# Side-chain swaps in a nanobody against corrinoid adenosyltransferase

The starting design was a 112-residue nanobody (VHH), modelled against a mostly helical surface of corrinoid adenosyltransferase from the Microgenomates group. Nothing was measured in the lab: all structures and effects were computed predictions.

Target sequence, possibly one domain of the protein: MSIYTRTGDNGTTSLFGGKRVLKSDLLVETYGIIDELSSFLGLLIFYIKNKSDKKDVTAIQKDLYLIMGNLAGARTNLNPLDKRIAQFEKEIDLLENQLPPLSQFVLPQGSIVSIYAHICRTICRRAERNFVRYYNSQKSKQKNFKSILSYFNRLSDYLYIKARQYNKNKKEEMRV

Starting design: EVQLVESGGGLVQAGGSLRLSCVASGITIGGEALAWYRQPPGNERDWVATIMLRFTFPADSVKGRFTVSRDNAKNTLYLQMNSLEPEDTATYYCWDRSHDIWGQGTLVTVSS

Here is the predicted structure of the unmutated complex.
């Protein structure tokens, strides 16, 4: 049993079938980016000190696994996504009240944990864009599209505010 | 033309094992989301297991008993079925999600 496929390694084998190959490429690209995001969240977890935050990021990795399964056609239960989105919104609201207001863009610098939260944020944004491209290439609409899209969108906001939080104790946010 | 051809079905006693194969032609299956479905007599098709890249997703009813895998060199999807029960009796189909292509099916009969 192999933990990898040669098609992913070649990147081009599914391109020769025209329209169908292009749909396969969008799905593989989306899945690959979600896998990449989960891997970098693992690295973020390594640097997080707070046990509650480690649990929260681990829960995100489990959500991403369910999303990957759903995209692949598995009947995974996506009901937890709506609850997670609400949790993100609550944490964002709380932290926005605690952090200095921004009048300028914040450079993604500071503590190592903040830097990795920003890296995860940008990968999450790329996953969202590719998911939209994949979804728009489908003739039949998936019922979970809105939940998955909202999840990625809110997750990127959550990672942004956490990156700010991780710099607060160091007083090292660089503004443009 | 893209085709999926299942094989390996047959009659087996409860507790036994079978390995199903699904050979693809006209596509390269390595990057595809591929699945096994089954249709019990007189019932609708039901999802069995999915593989995408290195990840597998078994249905709860077969978790721990069935294993999906693929051999990219042979362009073949497999379903290893262990500890078979009479309720596993069905026609088994492979499905390529990316191209929405089904095979013709292979019949598995599990006798008590």
């Amino acid at each position: 049993m192999s933990i990898y496929t040669r098609t992913g390694d070649n990147g081009t084998t599914s391109l020769f079938g025209g329209k169908r190959v292009l749909k396969s490429d969008l799905l593989v690209e989306t899945y690959g980016i979600i896998d990449e995001l989960s891997s970098f969240l693992g690295l973020l977890i390594f640097y997080i000190k707070n046990k509650s935050d480690k649990k929260d990021v681990t829960a995100i990795q489990k959500d991403l696994y369910l999303i990957m399964g759903n995209l692949a056609g598995a009947r995974t239960n996506l009901n937890p996504l709506d609850k997670r989105i609400a949790q993100f919104e609550k944490e964002i609201d709380l932290l926005e009240n605690q952090l200095p207001p921004l009048s300028q863009f914040v450079l993604p610098q500071g503590s190592i944990v903040s830097i990795y939260a920003h890296i995860c944020r940008t990968i999450c944004r790329r996953a969202e864009r590719n998911f939209v491209r994949y979804y728009n290439s489908q003739k039949s609409k998936q019922k979970n599209f809105k939940s998955i899209l909202s999840y990625f969108n809110r997750l990127s906001d959550y990672l942004y505010i956490k990156a700010r939080q991780y710099n607060k104790n160091k007083k090292e946010e660089m503004r443009v | 033309e893209v085709q999926l051809v299942e094989s390996g079905g047959g009659l087996v006693q409860a507790g036994g094992s079978l390995r199903l194969s699904c050979v693809a032609s006209g596509i390269t299956i390595g990057g595809e989301a591929l699945a096994w479905y089954r249709q019990p007599p007189g019932n609708e098709r039901d999802w069995v297991a999915t593989i995408m890249l290195r990840f597998t997703f078994p249905a709860d009813s077969v978790k721990g008993r069935f294993t999906v895998s693929r051999d990219n060199a042979k362009n073949t999807l497999y379903l290893q079925m262990n500890s078979l029960e009479p309720e596993d009796t069905a026609t088994y189909y492979c499905w390529d999600r990316s191209h929405d292509i089904w095979g013709q099916g292979t019949l598995v009969t599990v006798s008590s």

Residues were numbered sequentially along each chain, without an antibody scheme. The binder's CDR2 lay across the target's Leu27, Tyr31, Tyr65, Met68 and Ala72, and its Arg54 paired with target Asp35. Framework Trp47 rested against target Ala74 and Arg75, while CDR3 reached target Tyr134. Each mutant was built from and compared with the reference, meaning the best design up to that point.

## F57G/R97Q

Binder Phe57, which lay against target Tyr65, Met68, Gly69 and Ala74, became glycine. Arg97, hydrogen-bonded to the target's Tyr134 and Leu71 backbone, became glutamine. Our model suggested that F57G/R97Q severely hindered recognition of the target. No reliable pose emerged. Losing the ring probably removed important packing, though neither swap was tested alone.

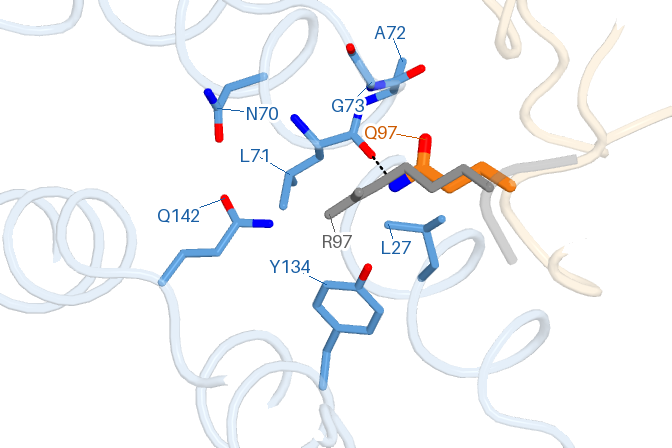
R97Q near target Leu71 and Tyr134, with the old side chain in gray, the new one in orange and target residues in blue. Only one of the repeated predictions is pictured each time, with dashes for its possible hydrogen bonds; the text goes by what most predictions agree on, which may be fewer bonds.

## F55R/R97K

Binder Phe55, against target Tyr31 and Asp35, became arginine, and Arg97, bonded to target Leu71 and Tyr134, became lysine. What the pair did, basically, was boost predicted binding, and this mutant became the reference.

Arg55 touched target Tyr65 and Met68 and took over the salt bridge to Asp35 from binder Arg54. Lys97 traded the earlier hydrogen bonds for packing against target Leu27 and Ala72. A cation plausibly suited the aspartate better than a nonpolar ring, but either swap could have supplied the gain.

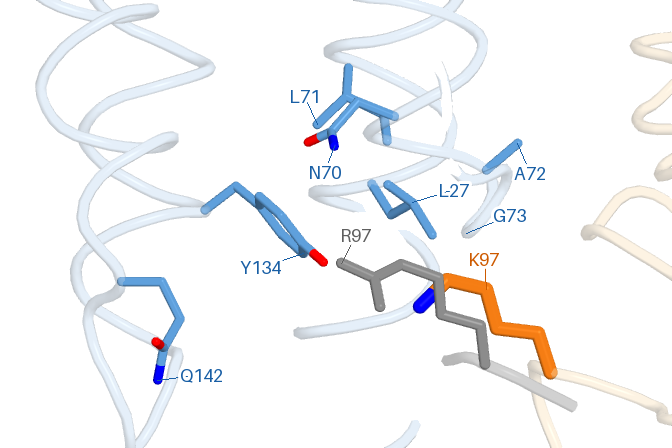
R97K beside target Leu27, Leu71, Ala72 and Tyr134.

## R55E

Binder Arg55, paired with target Asp35 and touching Tyr65 and Met68, became glutamate. The R55E mutant was predicted to bind the target worse. Glu55 sat close to Asp35, so the likely cause was an attraction turned into a repulsion between negative charges.

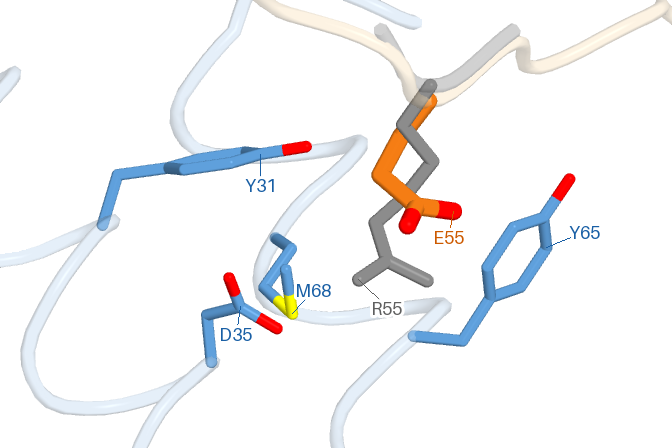
R55E with target Tyr31, Asp35, Tyr65 and Met68.

## G31N/S98E

Binder Gly31, which only grazed target Val28, became asparagine, and Ser98, which had no lasting contact, became glutamate. All told, the mutant bound the target more strongly in the model, and both swaps were kept.

Binder Asn31 still only grazed Val28. Glu98 met the target's Lys23, Ser24 and Leu27, and both it and binder Lys97 hydrogen-bonded to target Tyr134. The longer side chain may have helped by extending the CDR3 contact, but its effect was not isolated.

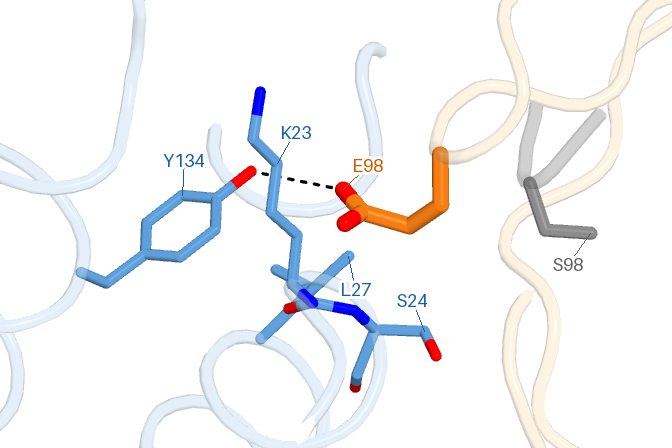
S98E with target Lys23, Ser24, Leu27 and Tyr134.

## F57W

Binder Phe57, resting on target Tyr65, Met68, Gly69 and Ala74, became tryptophan. With F57W, the predicted hold of the binder on the target tightened, giving a new reference.

Trp57 kept those neighbours, reached the target's Tyr31, Ala72 and Thr76, and hydrogen-bonded to the Tyr65 backbone. The larger indole probably covered this patch more fully, and it carried an NH donor that phenylalanine lacked.

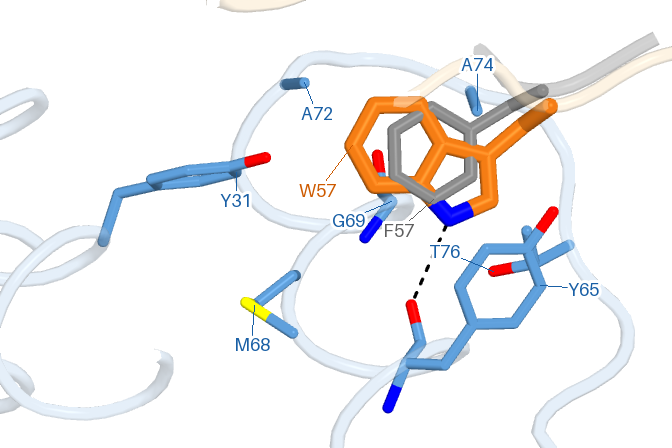
F57W among target Tyr31, Tyr65, Met68, Ala72 and Thr76.

## A33R

Binder Ala33, tucked against target Ala72, became arginine. Our model suggested that A33R greatly hindered recognition of the target.

Arg33 touched target Leu27 and Ala72 and hydrogen-bonded to the Leu71 backbone. However, binder Lys97 lost target Ala72 and Tyr134, and binder Met52 lost target Val28. The long side chain apparently won its contacts by crowding out its neighbours.

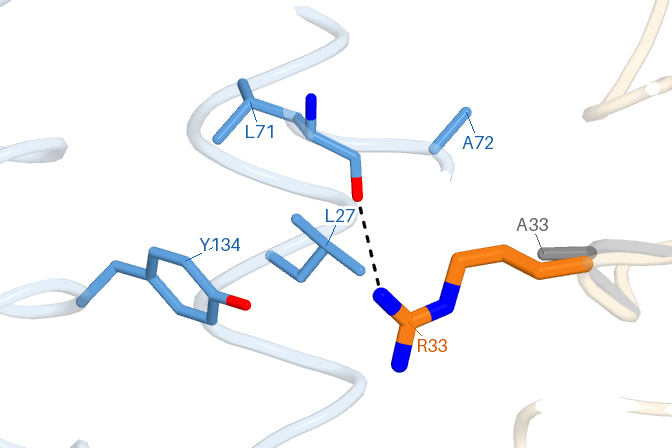
A33R near target Leu27, Leu71 and Ala72, with the old binder laid onto the new pose.

## W57S/K97M

Binder Trp57, spread over the target patch around Tyr65 and Met68, became serine. Lys97, touching target Ala72 and Gly73 and bonded to Tyr134, became methionine. What these swaps did was sharply reduce predicted binding. The binder could not be placed with confidence. Serine was probably too small for the patch, and methionine could not donate lysine's hydrogen bond.

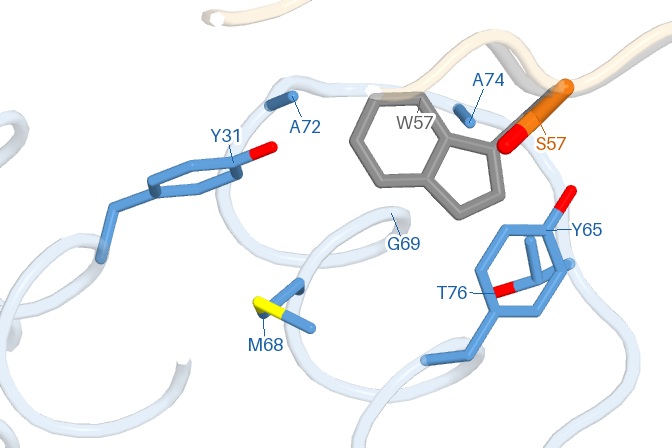
W57S laid onto the earlier pose, near target Tyr65, Met68 and Gly69.

## K97Y/E98Q

Binder Lys97, against target Ala72 and Gly73, became tyrosine, and Glu98, against target Ser24 and Leu27, became glutamine. Both old residues had hydrogen-bonded to target Tyr134. The mutant was predicted to bind about as well, and the reference stayed.

Tyr97 kept lysine's partners and added target Leu27. Gln98 kept its packing without the hydrogen bond, and binder Trp57 lost target Ala72. Gains and losses may have cancelled, and the CDR3 charges seemed dispensable when removed together.

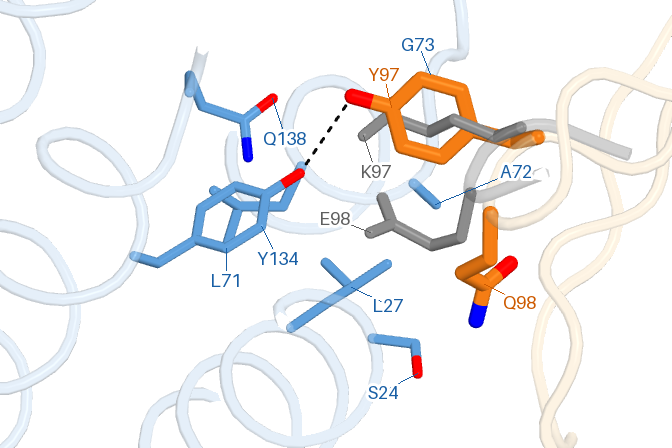
K97Y/E98Q with target Ser24, Leu27, Ala72 and Tyr134.

## M52L/R55S/T56V

Binder Met52, touching target Leu27, Val28, Tyr31 and Ala72, became leucine. Arg55, paired with target Asp35, became serine, and Thr56, whose backbone bonded to target Tyr65, became valine. All told, the mutant was computed to bind more strongly, and all three swaps were carried forward.

Leu52 gave up target Val28 and a backbone bond to Tyr31, Ser55 exchanged the salt bridge for a hydrogen bond to Tyr31, and Val56 kept its backbone bond. Among other shifts, binder Leu53 gained target Val28 and Lys97 bonded to target Gln138. More compact side chains may have let CDR2 settle better, though no single swap could be credited.

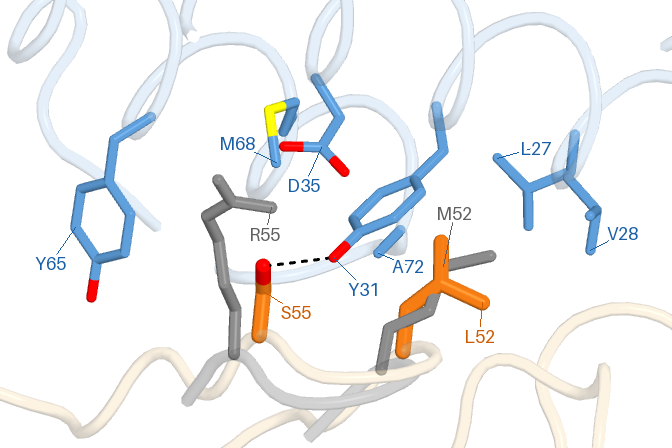
M52L/R55S with target Leu27, Val28, Tyr31 and Asp35.

## T50K/L53Y/K97A

Binder Thr50, on target Ala72 and Ala74, became lysine, and Leu53, on target Val28 and Tyr31, became tyrosine. Lys97, bonded to target Tyr134 and Gln138, became alanine. With these swaps, the modelled hold on the target loosened drastically. There was no dependable pose to inspect. Extra bulk in CDR2 and the missing CDR3 hydrogen bonds were both plausible causes.

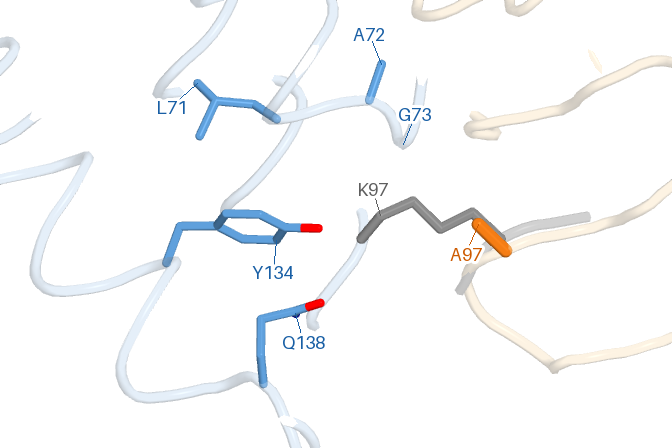
K97A laid onto the earlier pose, near target Ala72, Tyr134 and Gln138.

## V56T/W57I/E98K

Binder Val56 and Trp57, both hydrogen-bonded to target Tyr65, became threonine and isoleucine. Glu98, beside target Lys23, Ser24 and Tyr134, became lysine. Our model suggested that this combination badly hindered recognition of the target. The binder's position was left uncertain. Isoleucine probably could not replace the broad indole, and Lys98 may have repelled target Lys23.

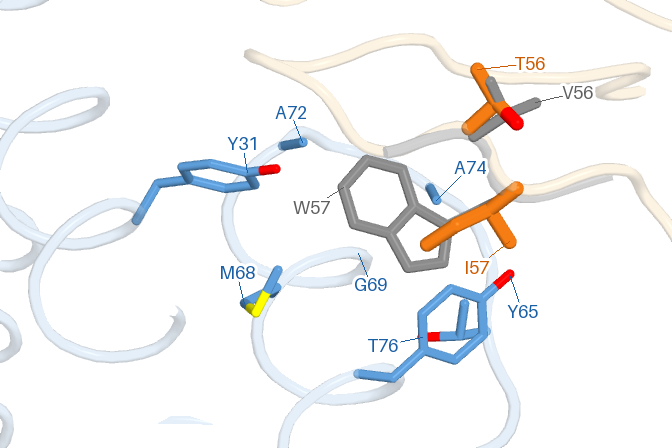
V56T/W57I laid onto the earlier pose, near target Tyr65, Met68 and Ala74.

## A33Y/K97L

Binder Ala33, on target Ala72, became tyrosine, and Lys97, bonded to target Tyr134 and Gln138, became leucine. What A33Y/K97L did, basically, was cut predicted binding steeply.

The pose moved. Tyr33 bonded to the backbone of target Leu71 and Ala72, Leu97 lay against target Ser24 and Leu27, and binder Glu32 approached the like-charged target Asp25. As with A33R, bulk at position 33 seemed disruptive, although the lost lysine bonds may also have mattered.

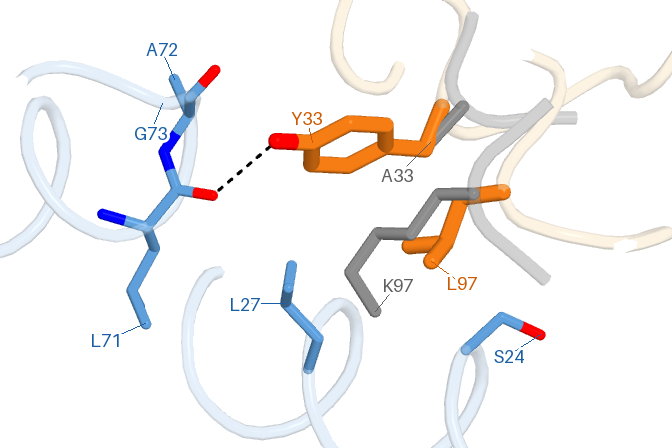
A33Y/K97L near target Ser24, Leu27 and Ala72, with the old binder laid onto the new pose.

## T28D/L52F/S55R

Binder Thr28, without a regular partner, became aspartate. Leu52, on target Leu27, Tyr31 and Ala72, became phenylalanine, and Ser55, bonded to target Tyr31, returned to arginine. The mutant was expected to bind the target worse.

Asp28 found no partner either. Phe52 gained target Val28 as binder Asn31 and Leu53 lost it. Arg55 restored the salt bridge to target Asp35, while Lys97 lost target Gln138. The larger residues together may have unsettled their neighbours, but the contacts gave no clear cause.

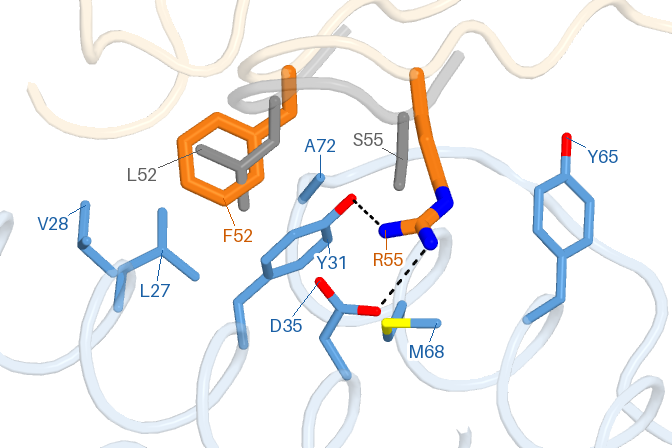
L52F/S55R with target Val28, Tyr31, Asp35 and Tyr65.

## A33G/T50F/S55K

Binder Ala33 and Thr50, both against target Ala72, became glycine and phenylalanine, and Ser55, bonded to target Tyr31, became lysine. All told, the mutant bound far more weakly in the prediction. No trustworthy arrangement was found. A ring at position 50 may not have fitted, and glycine removed a packing methyl group, but the swaps could not be separated.

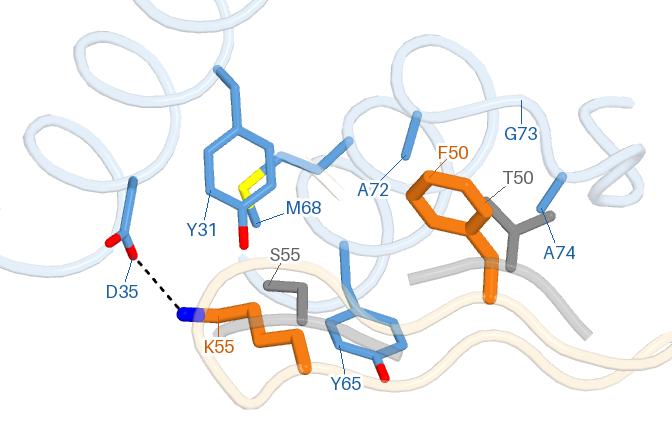
T50F/S55K with target Tyr31, Asp35, Ala72 and Ala74.

## P58V

Binder Pro58, which just brushed target Tyr65, became valine. With P58V, the predicted hold on the target was essentially unchanged, and the swap was not kept. Val58 made no consistent contact, although binder Ser55 gained target Tyr65 and Glu98 gained target Leu27. The position was probably too peripheral to matter much.

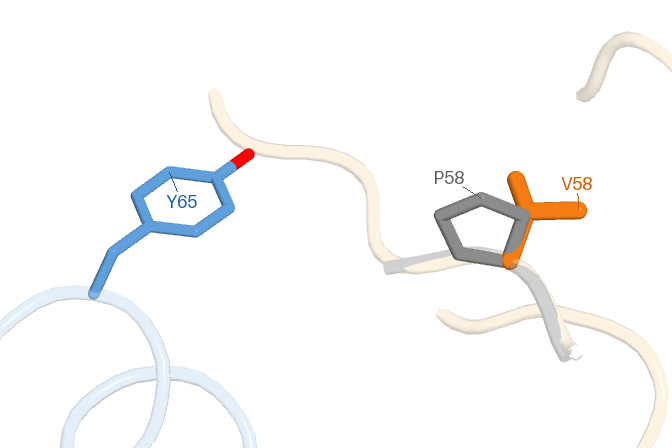
P58V beside target Tyr65.

## L52F/V56T/E98A

Binder Leu52, on target Leu27, Tyr31 and Ala72, became phenylalanine. Val56, backbone-bonded to target Tyr65, became threonine, and Glu98, contacting target Lys23, Ser24 and Tyr134, became alanine. Our model suggested that these swaps did not appreciably affect recognition, and the reference stayed.

Phe52 added target Val28, Thr56 kept the backbone bond, and Ala98 had no persistent contact. Either glutamate had contributed little here or the other swaps offset its loss.

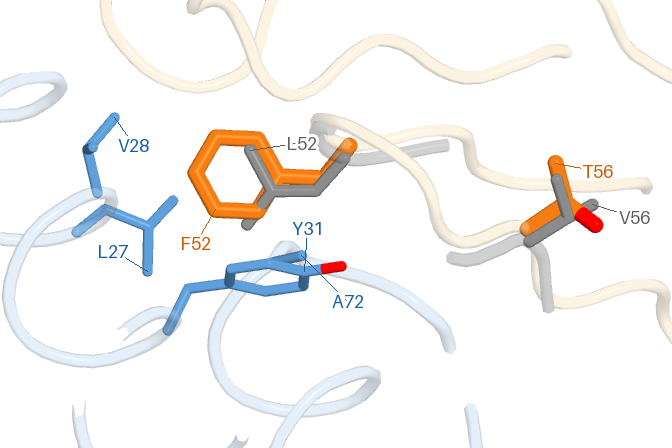
L52F/V56T with target Leu27, Val28, Tyr31 and Ala72.

## The resulting design

The best design was the reference set by M52L/R55S/T56V. It carried G31N/M52L/F55S/T56V/F57W/R97K/S98E relative to the start and was predicted to bind far better, with a confidently modelled interface.

Final sequence: EVQLVESGGGLVQAGGSLRLSCVASGITIGNEALAWYRQPPGNERDWVATILLRSVWPADSVKGRFTVSRDNAKNTLYLQMNSLEPEDTATYYCWDKEHDIWGQGTLVTVSS

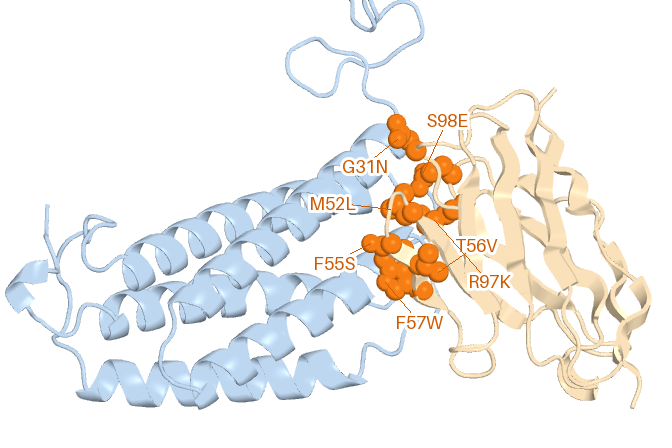
The whole final complex, with the target in pale blue, the binder in pale orange and side chains differing from the start as orange spheres.

## What the predictions favored

The predictions favored tryptophan at binder position 57, covering the target patch around Tyr65, Met68 and Gly69. This was the only gain traced to a single swap. Nearby, the best design placed leucines at 52 and 53 and a hydrogen-bonding serine at 55 against target Tyr31, with no need for a salt bridge to target Asp35.

Facing target Ala72, the predictions favored keeping the binder's small Ala33 and Thr50. Binder position 97 did best with a long hydrogen-bond donor, such as lysine or tyrosine, able to reach target Tyr134. Positions 56, 58 and 98 appeared more tolerant.

The clearest things to avoid in the binder were bulk at 33 and a negative charge at 55. Losing the ring at 57, enlarging 50 or making 97 nonpolar also went with large predicted losses, though always alongside other swaps.